Researcher: The target is an acyl carrier protein from Gemmatimonas sp., possibly one domain of it: MSESTALQVRAVFTSVLGVPAEQLSDDASPDTIPSWDSLTHINLMLDIEGACGVQFEPDELMELRTVGAVVQRVVAARA

The starting binder is a nanobody, numbered sequentially along its chain: EVKLVESGGGLVQPGGSLRLSCAASGSISGLEHMGWYRQTPGKQRDLVADINSGLSTTYGDSVKGRFTISRDNTKNTVYLQMNSLKPEDTAVYYCYGATKDMGFYWGQGTQVTVSS

Backbone model:
Amino acid sequence: MSESTALQVRAVFTSVLGVPAEQLSDDASPDTIPSWDSLTHINLMLDIEGACGVQFEPDELMELRTVGAVVQRVVAARA
Amino acid sequence: EVKLVESGGGLVQPGGSLRLSCAASGSISGLEHMGWYRQTPGKQRDLVADINSGLSTTYGDSVKGRFTISRDNTKNTVYLQMNSLKPEDTAVYYCYGATKDMGFYWGQGTQVTVSS
């Protein structure tokens, strides 16, 4: 169930950050992916909203700092 | 605390121009990025323009060549010059600021309406 959501989210990460899916473990973060900075974070979240049909609150963007956290947030929004 | 206040929106005819301003109050020494995104009713939010502390700029594809972002670090203010405005530019424009530590700040939004 969440595997297709995880693939959709990771596809956005690959597109925005320019990194292969192999680098996008659940623990991947701005600390481990150099192209993931505050600007690309905004672009990521906006693109995930469009691709996955969710809307993030501004305050939660600072808490969504790993690939896994983003996936779980989208899964929760779609449930 | 950082507070962002937008101004400069309004109603304009196609082909017209507007200049948005976003003034930051409080301590903004940590704002690596400032910029604008917009919300069109019924659509997702789009990045419009970003300018970093080193004055490097990024624009959304739909506004490139028509909009210019600038930043005055001495006044803690960012500006968006919008030229050749089109009806599809109609949206609420939100100023934002971002720190290197992923702190994000948003303004209240200003309405821009482009209508013939």

How does it sit?

Modeller: Every structure and effect on binding here is predicted, not measured. The binder lies across a largely helical surface. In CDR3, M102 reaches target P30, D37, S38, H41 and R65, F104 covers S38, H41, I42, L61 and M62, and Y96 meets I42. Binder H33 and D50 flank target L39. From the framework, R45 forms a salt bridge with target E49, and W106 rests against P58 and L61.

Researcher: What happens with D50→W and T58→L in CDR2, plus Y96→V in CDR3?

Modeller: The mutant ranks lower and has no reliable placement. Tryptophan may crowd target L39, or valine may fall short of I42, but the mutations cannot be separated.

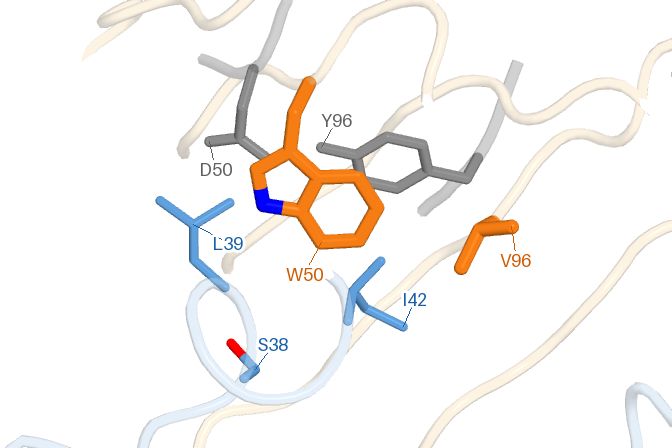
D50→W and Y96→V near target S38, L39 and I42, with old side chains gray, new ones orange and target residues blue. These views use one predicted model apiece and draw its polar contacts as dashes; a bond that most other predictions lack is treated as absent in the text.

Researcher: And H33→Q, in CDR1?

Modeller: The ranking is essentially unchanged. Glutamine leans against target L39 as histidine does, so that contact seems not to need a ring. H33 stays.

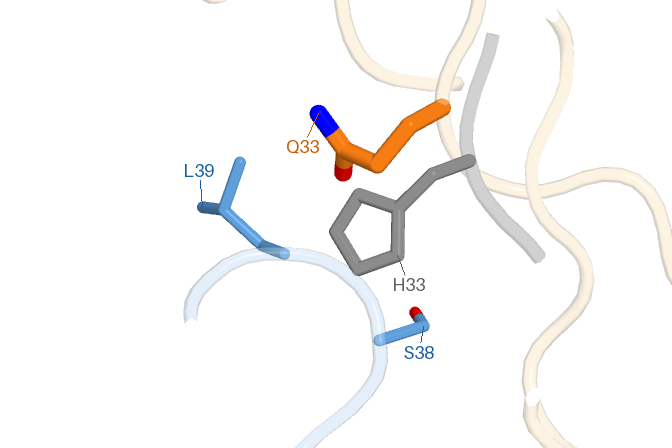
H33→Q beside target S38 and L39.

Researcher: What about T58→R in CDR2?

Modeller: It ranks about level. Threonine only grazes target L39, while the longer arginine lies against it, yet the added contact brings no predicted benefit. T58 stays.

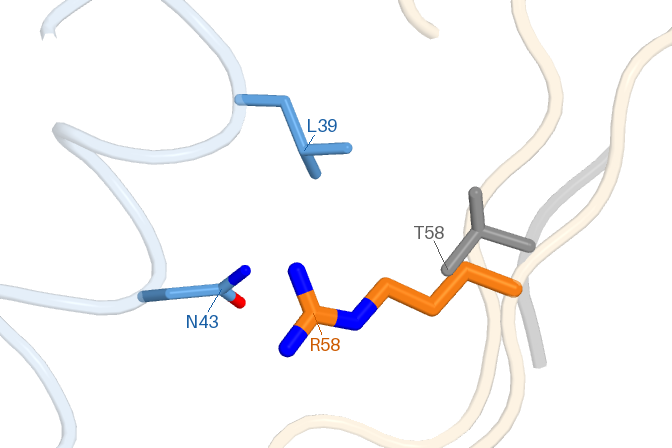
T58→R with target L39 and N43.

Researcher: Suppose CDR3 takes D101→E, M102→F, G103→H and F104→I.

Modeller: The modelled interaction gets stronger, making this the current lead. F102 keeps most of methionine's partners and adds target W36 and M62, though it loses R65. H103 meets M62, where glycine had no steady contact. I104 covers just I42 and L61, and E101 stays peripheral. The framework shifts too: binder R45 loses its salt bridge, while W106 gains target I42. A broad ring at 102 plausibly suits this partly aromatic patch, although all four mutations share the result.

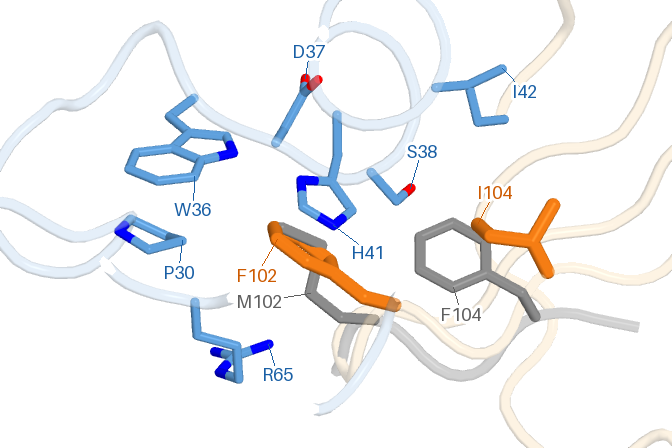
M102→F and F104→I among target P30, W36, D37, S38, H41, I42 and R65.

Researcher: From there, what do T58→V, F102→L, H103→N and I104→Y do?

Modeller: They weaken the modelled interaction. L102 retains only target S38 and H41, and N103 merely brushes M62 and R65. V58 meets target L39, Y104 hydrogen-bonds to the S38 backbone and binder R45 regains its salt bridge, but these apparently cannot replace the lost ring contacts.

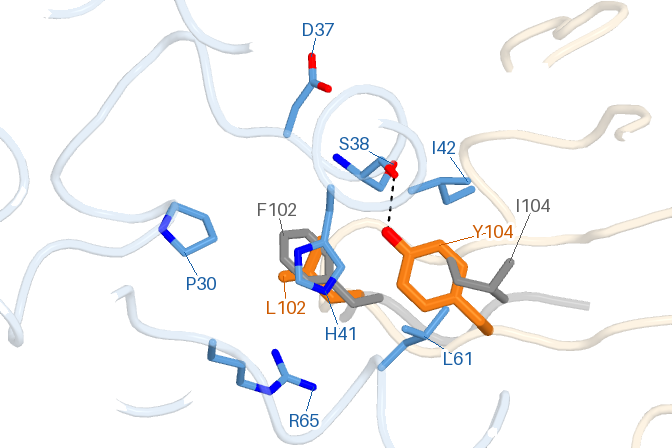
F102→L and I104→Y near target P30, D37, S38, H41, I42 and L61.

Researcher: How about D50→Q in CDR2, with A98→V and K100→R in CDR3?

Modeller: That ranks far lower, and its position on the target is uncertain. A98 sits at the edge of target S38 and I42, where a branched side chain might not fit. K100 only skims R65. The cause remains unresolved.

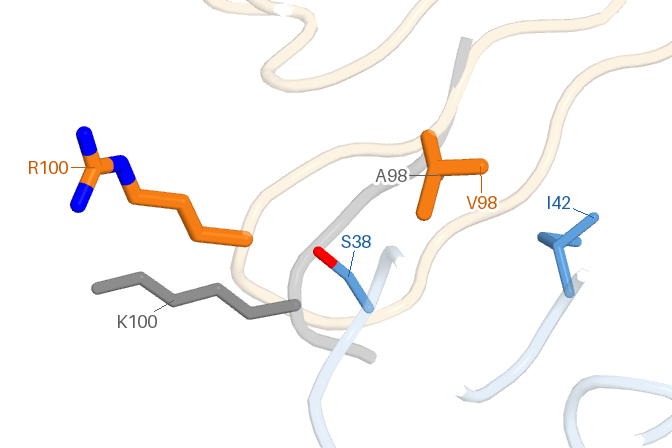
A98→V and K100→R with target S38 and I42.

Researcher: What if E101→D restores the original CDR3 residue?

Modeller: The rank holds steady. Either acid makes only glancing contact with target M62 and R65, so this position probably contributed little to the earlier gain. E101 stays.

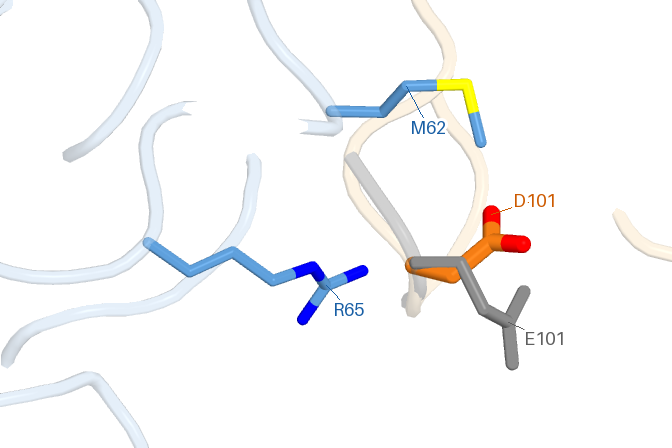
E101→D near target M62 and R65.

Researcher: Consider H33→Y in CDR1, with A98→L, K100→D and H103→W in CDR3.

Modeller: The modelled interaction gets much weaker, with no trustworthy arrangement to inspect. Three side chains grow, next to target L39, I42 and M62, and a charge reverses near R65. Crowding is one possible explanation.

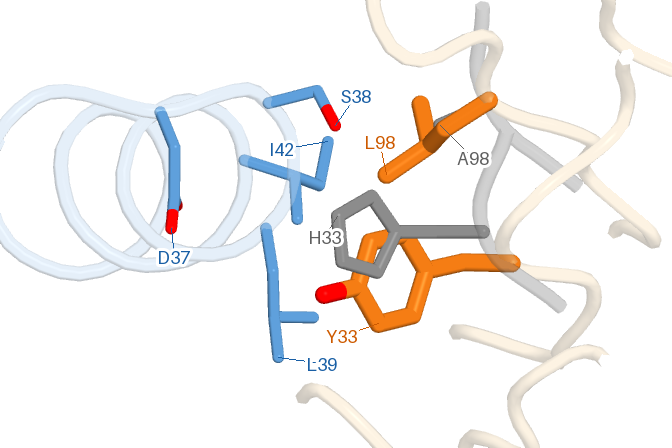
H33→Y and A98→L with target D37, S38, L39 and I42.

Researcher: And T58→V, F102→L and H103→N, leaving I104 in place?

Modeller: This also ranks below the current lead, so the earlier drop does not require Y104. L102 touches target S38, H41 and R65 but gives up P30, W36, D37 and M62. N103 scarcely reaches M62, and V58 has no steady partner. Lost CDR3 coverage is the likeliest reason.

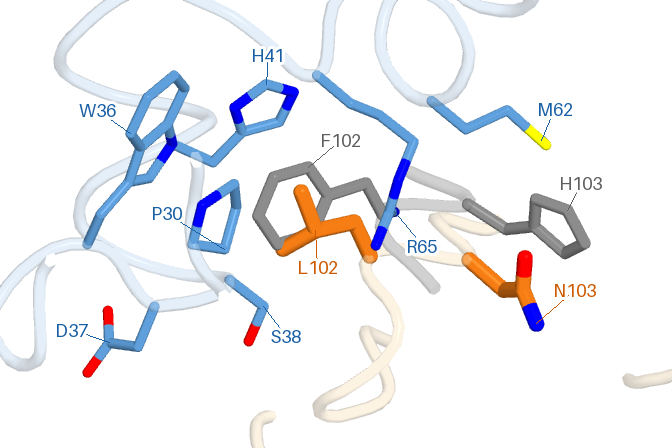
F102→L and H103→N against target P30, W36, D37, S38, H41, M62 and R65.

Researcher: What comes of Y96→W, A98→N, E101→P and F102→W, all in CDR3?

Modeller: A steep fall in rank, and no dependable binding geometry. Tryptophans could overfill the spaces by target I42 and H41, and proline could distort the loop. No single mutation can be blamed.

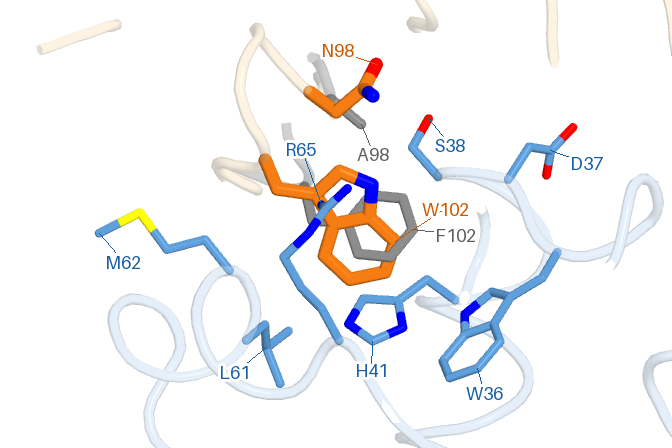
F102→W and A98→N, laid onto the earlier design's pose, near target W36, D37, S38, H41, L61, M62 and R65.

Researcher: How does that loop take T99→H, E101→Y and H103→F?

Modeller: The mutant ranks far lower and cannot be placed with confidence. T99 and E101 only fringe the target, while H103 rests against M62. Larger rings here might reshape the loop, but the contacts offer no explanation.

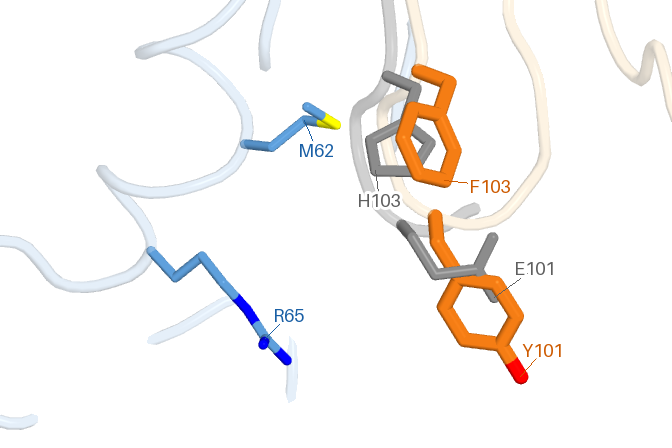
H103→F and E101→Y with target M62 and R65.

Researcher: What about M34→I alone, in CDR1?

Modeller: It ranks higher and becomes the current lead. Neither side chain steadily touches the target, but the neighbours gain contacts: binder E32 hydrogen-bonds to the backbone of target S38, and H33 to D37. E32 also comes near the like-charged D37. Position 34 usually faces the nanobody core, so isoleucine may act by repositioning CDR1.

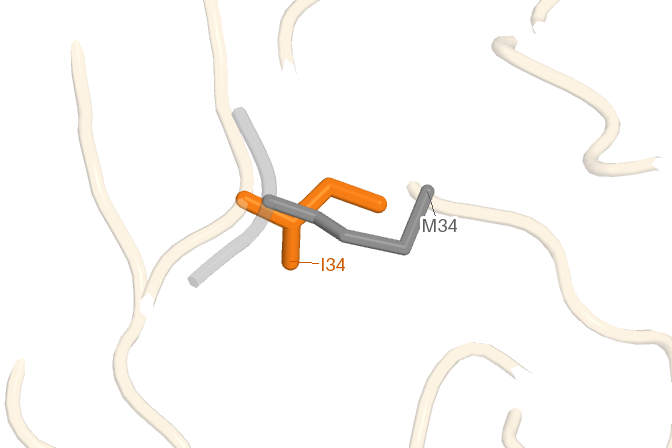
M34→I, with no target residue close enough to be drawn.

Researcher: Take E101→D, F102→M, H103→G and I104→Y in CDR3.

Modeller: The modelled interaction weakens sharply. M102 loses target W36, M62 and R65, G103 loses M62, and D101 remains marginal. Y104 touches more of the target than isoleucine and bonds to the S38 backbone, but binder E32 loses its hydrogen bonds to S38. Changes in CDR3 apparently can unsettle CDR1.

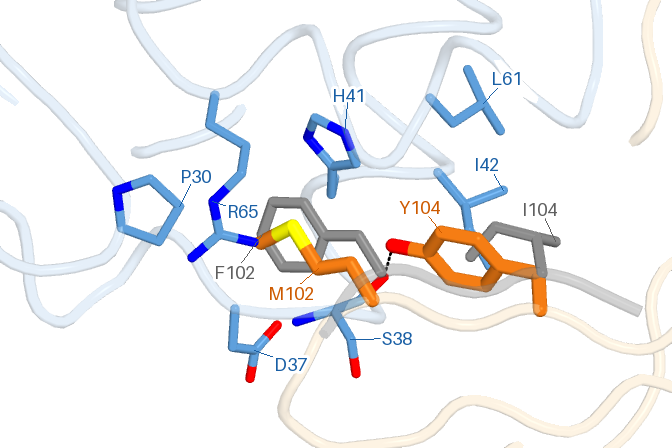
F102→M and I104→Y among target P30, D37, S38, H41, I42 and L61.

Researcher: And Y96→N, A98→S, T99→V and F102→L, in the same loop?

Modeller: That lands far down the ranking, without a credible docked structure. It removes two rings, one against target L39 and I42 and one spanning the patch around W36 and H41. Their loss may matter more than the changes at the lightly engaged 98 and 99.

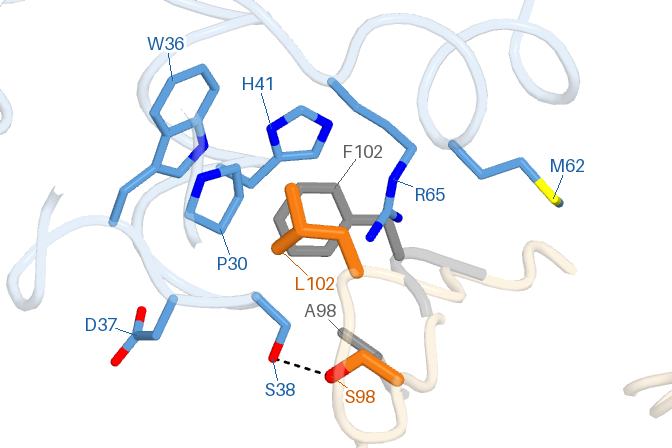
F102→L and A98→S near target P30, W36, D37, S38, H41, M62 and R65.

Researcher: What do D50→Q and L55→G in CDR2 do alongside Y96→F in CDR3?

Modeller: The modelled interaction gets stronger, and all three enter the current lead. Q50 still meets target L39, F96 still meets L39 and I42, and position 55 has no steady contact either way. Binder Q44 trades a backbone hydrogen bond to target L46 for packing against it. Shedding a charge and a hydroxyl beside hydrophobic residues may help, though no mutation is isolated. Q50 is evidently tolerated here, which points toward A98→V or K100→R in its earlier combination.

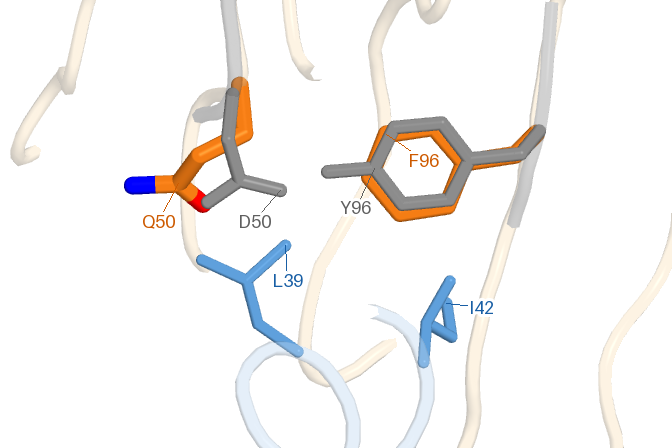
Y96→F and D50→Q beside target L39 and I42.

Researcher: How does H103→M fare in CDR3?

Modeller: There is no clear change in rank. Methionine takes over the contact with target M62, while binder F102 loses its own. Either side chain seems able to cover this spot, and H103 stays.

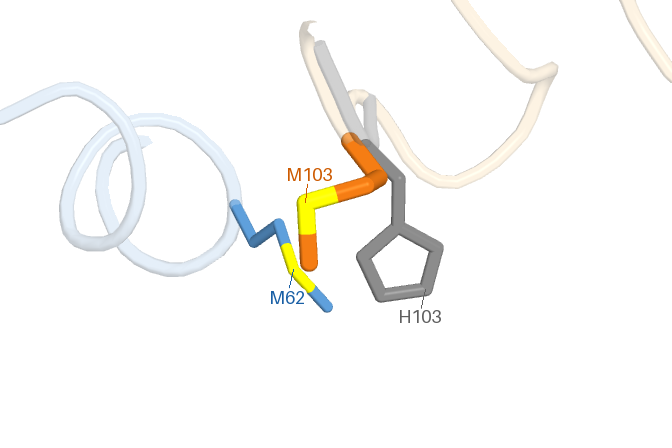
H103→M against target M62.

Researcher: What about E32→Y and H33→N in CDR1, with Q50→V in CDR2?

Modeller: The mutant ranks much lower, and its placement is unreliable. It replaces both residues that hydrogen-bond to target D37 and S38, and shortens a partner of L39. Removing the like-charge pairing with D37 apparently does not compensate.

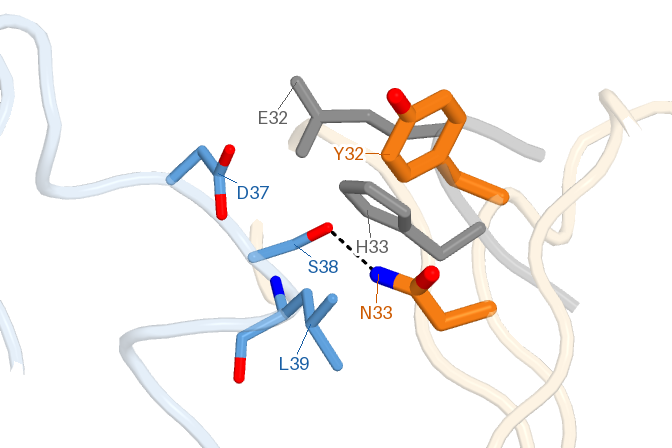
H33→N and E32→Y with target D37, S38 and L39.

Researcher: And I104→S by itself, in CDR3?

Modeller: The modelled interaction becomes far weaker. Isoleucine sits against target I42, whereas the small, polar serine hardly reaches I42 or L61. Binder E32 also loses its hydrogen bonds to target S38. Hydrophobic bulk at 104 probably helps seat the wider interface.

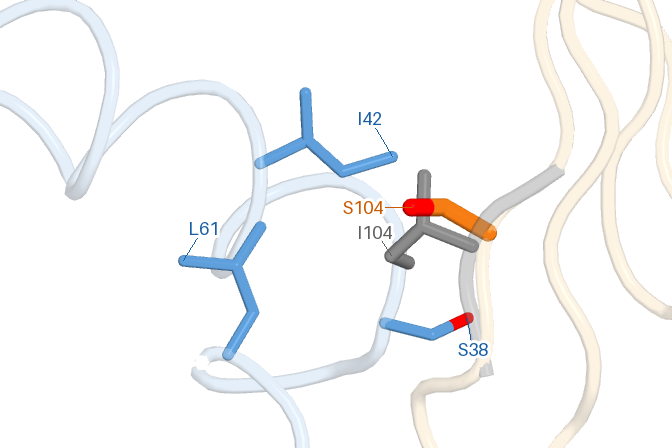
I104→S near target S38, I42 and L61.

Researcher: Which design ranks highest overall?

Modeller: The one carrying M34→I, D50→Q, L55→G, Y96→F, D101→E, M102→F, G103→H and F104→I: EVKLVESGGGLVQPGGSLRLSCAASGSISGLEHIGWYRQTPGKQRDLVAQINSGGSTTYGDSVKGRFTISRDNTKNTVYLQMNSLKPEDTAVYYCFGATKEFHIYWGQGTQVTVSS

It ranks far above the start, with moderate confidence in its predicted interface.

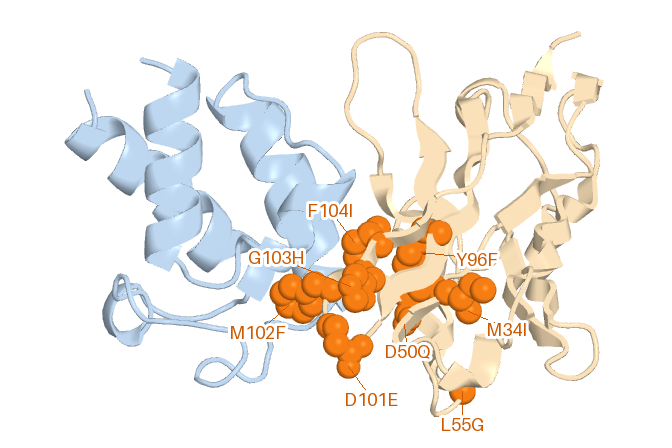
The whole final complex, with the target pale blue, the binder pale orange and side chains that differ from the start as orange spheres.

Researcher: So what does this target want from a binder?

Modeller: The predictions favor hydrophobic cover over target L39, I42 and L46, supplied by binder F96, I104 and framework residues Y37 and W106, with Q50 alongside L39. They favor phenylalanine at 102 across target P30, W36, H41 and M62, and histidine or methionine at 103 against M62. Around that core, binder E32 and H33 hydrogen-bond to target S38 and D37, apparently helped by I34, while binder Y37 and Q44 bond to target N43 and E49.

They argue against a small polar residue at 104. Less certainly, because these mutations come in groups, they disfavor replacing F102, putting tyrosine at 104, enlarging A98 or changing E32 and H33 together. Extra contacts alone, as with arginine at 58, need not strengthen predicted binding.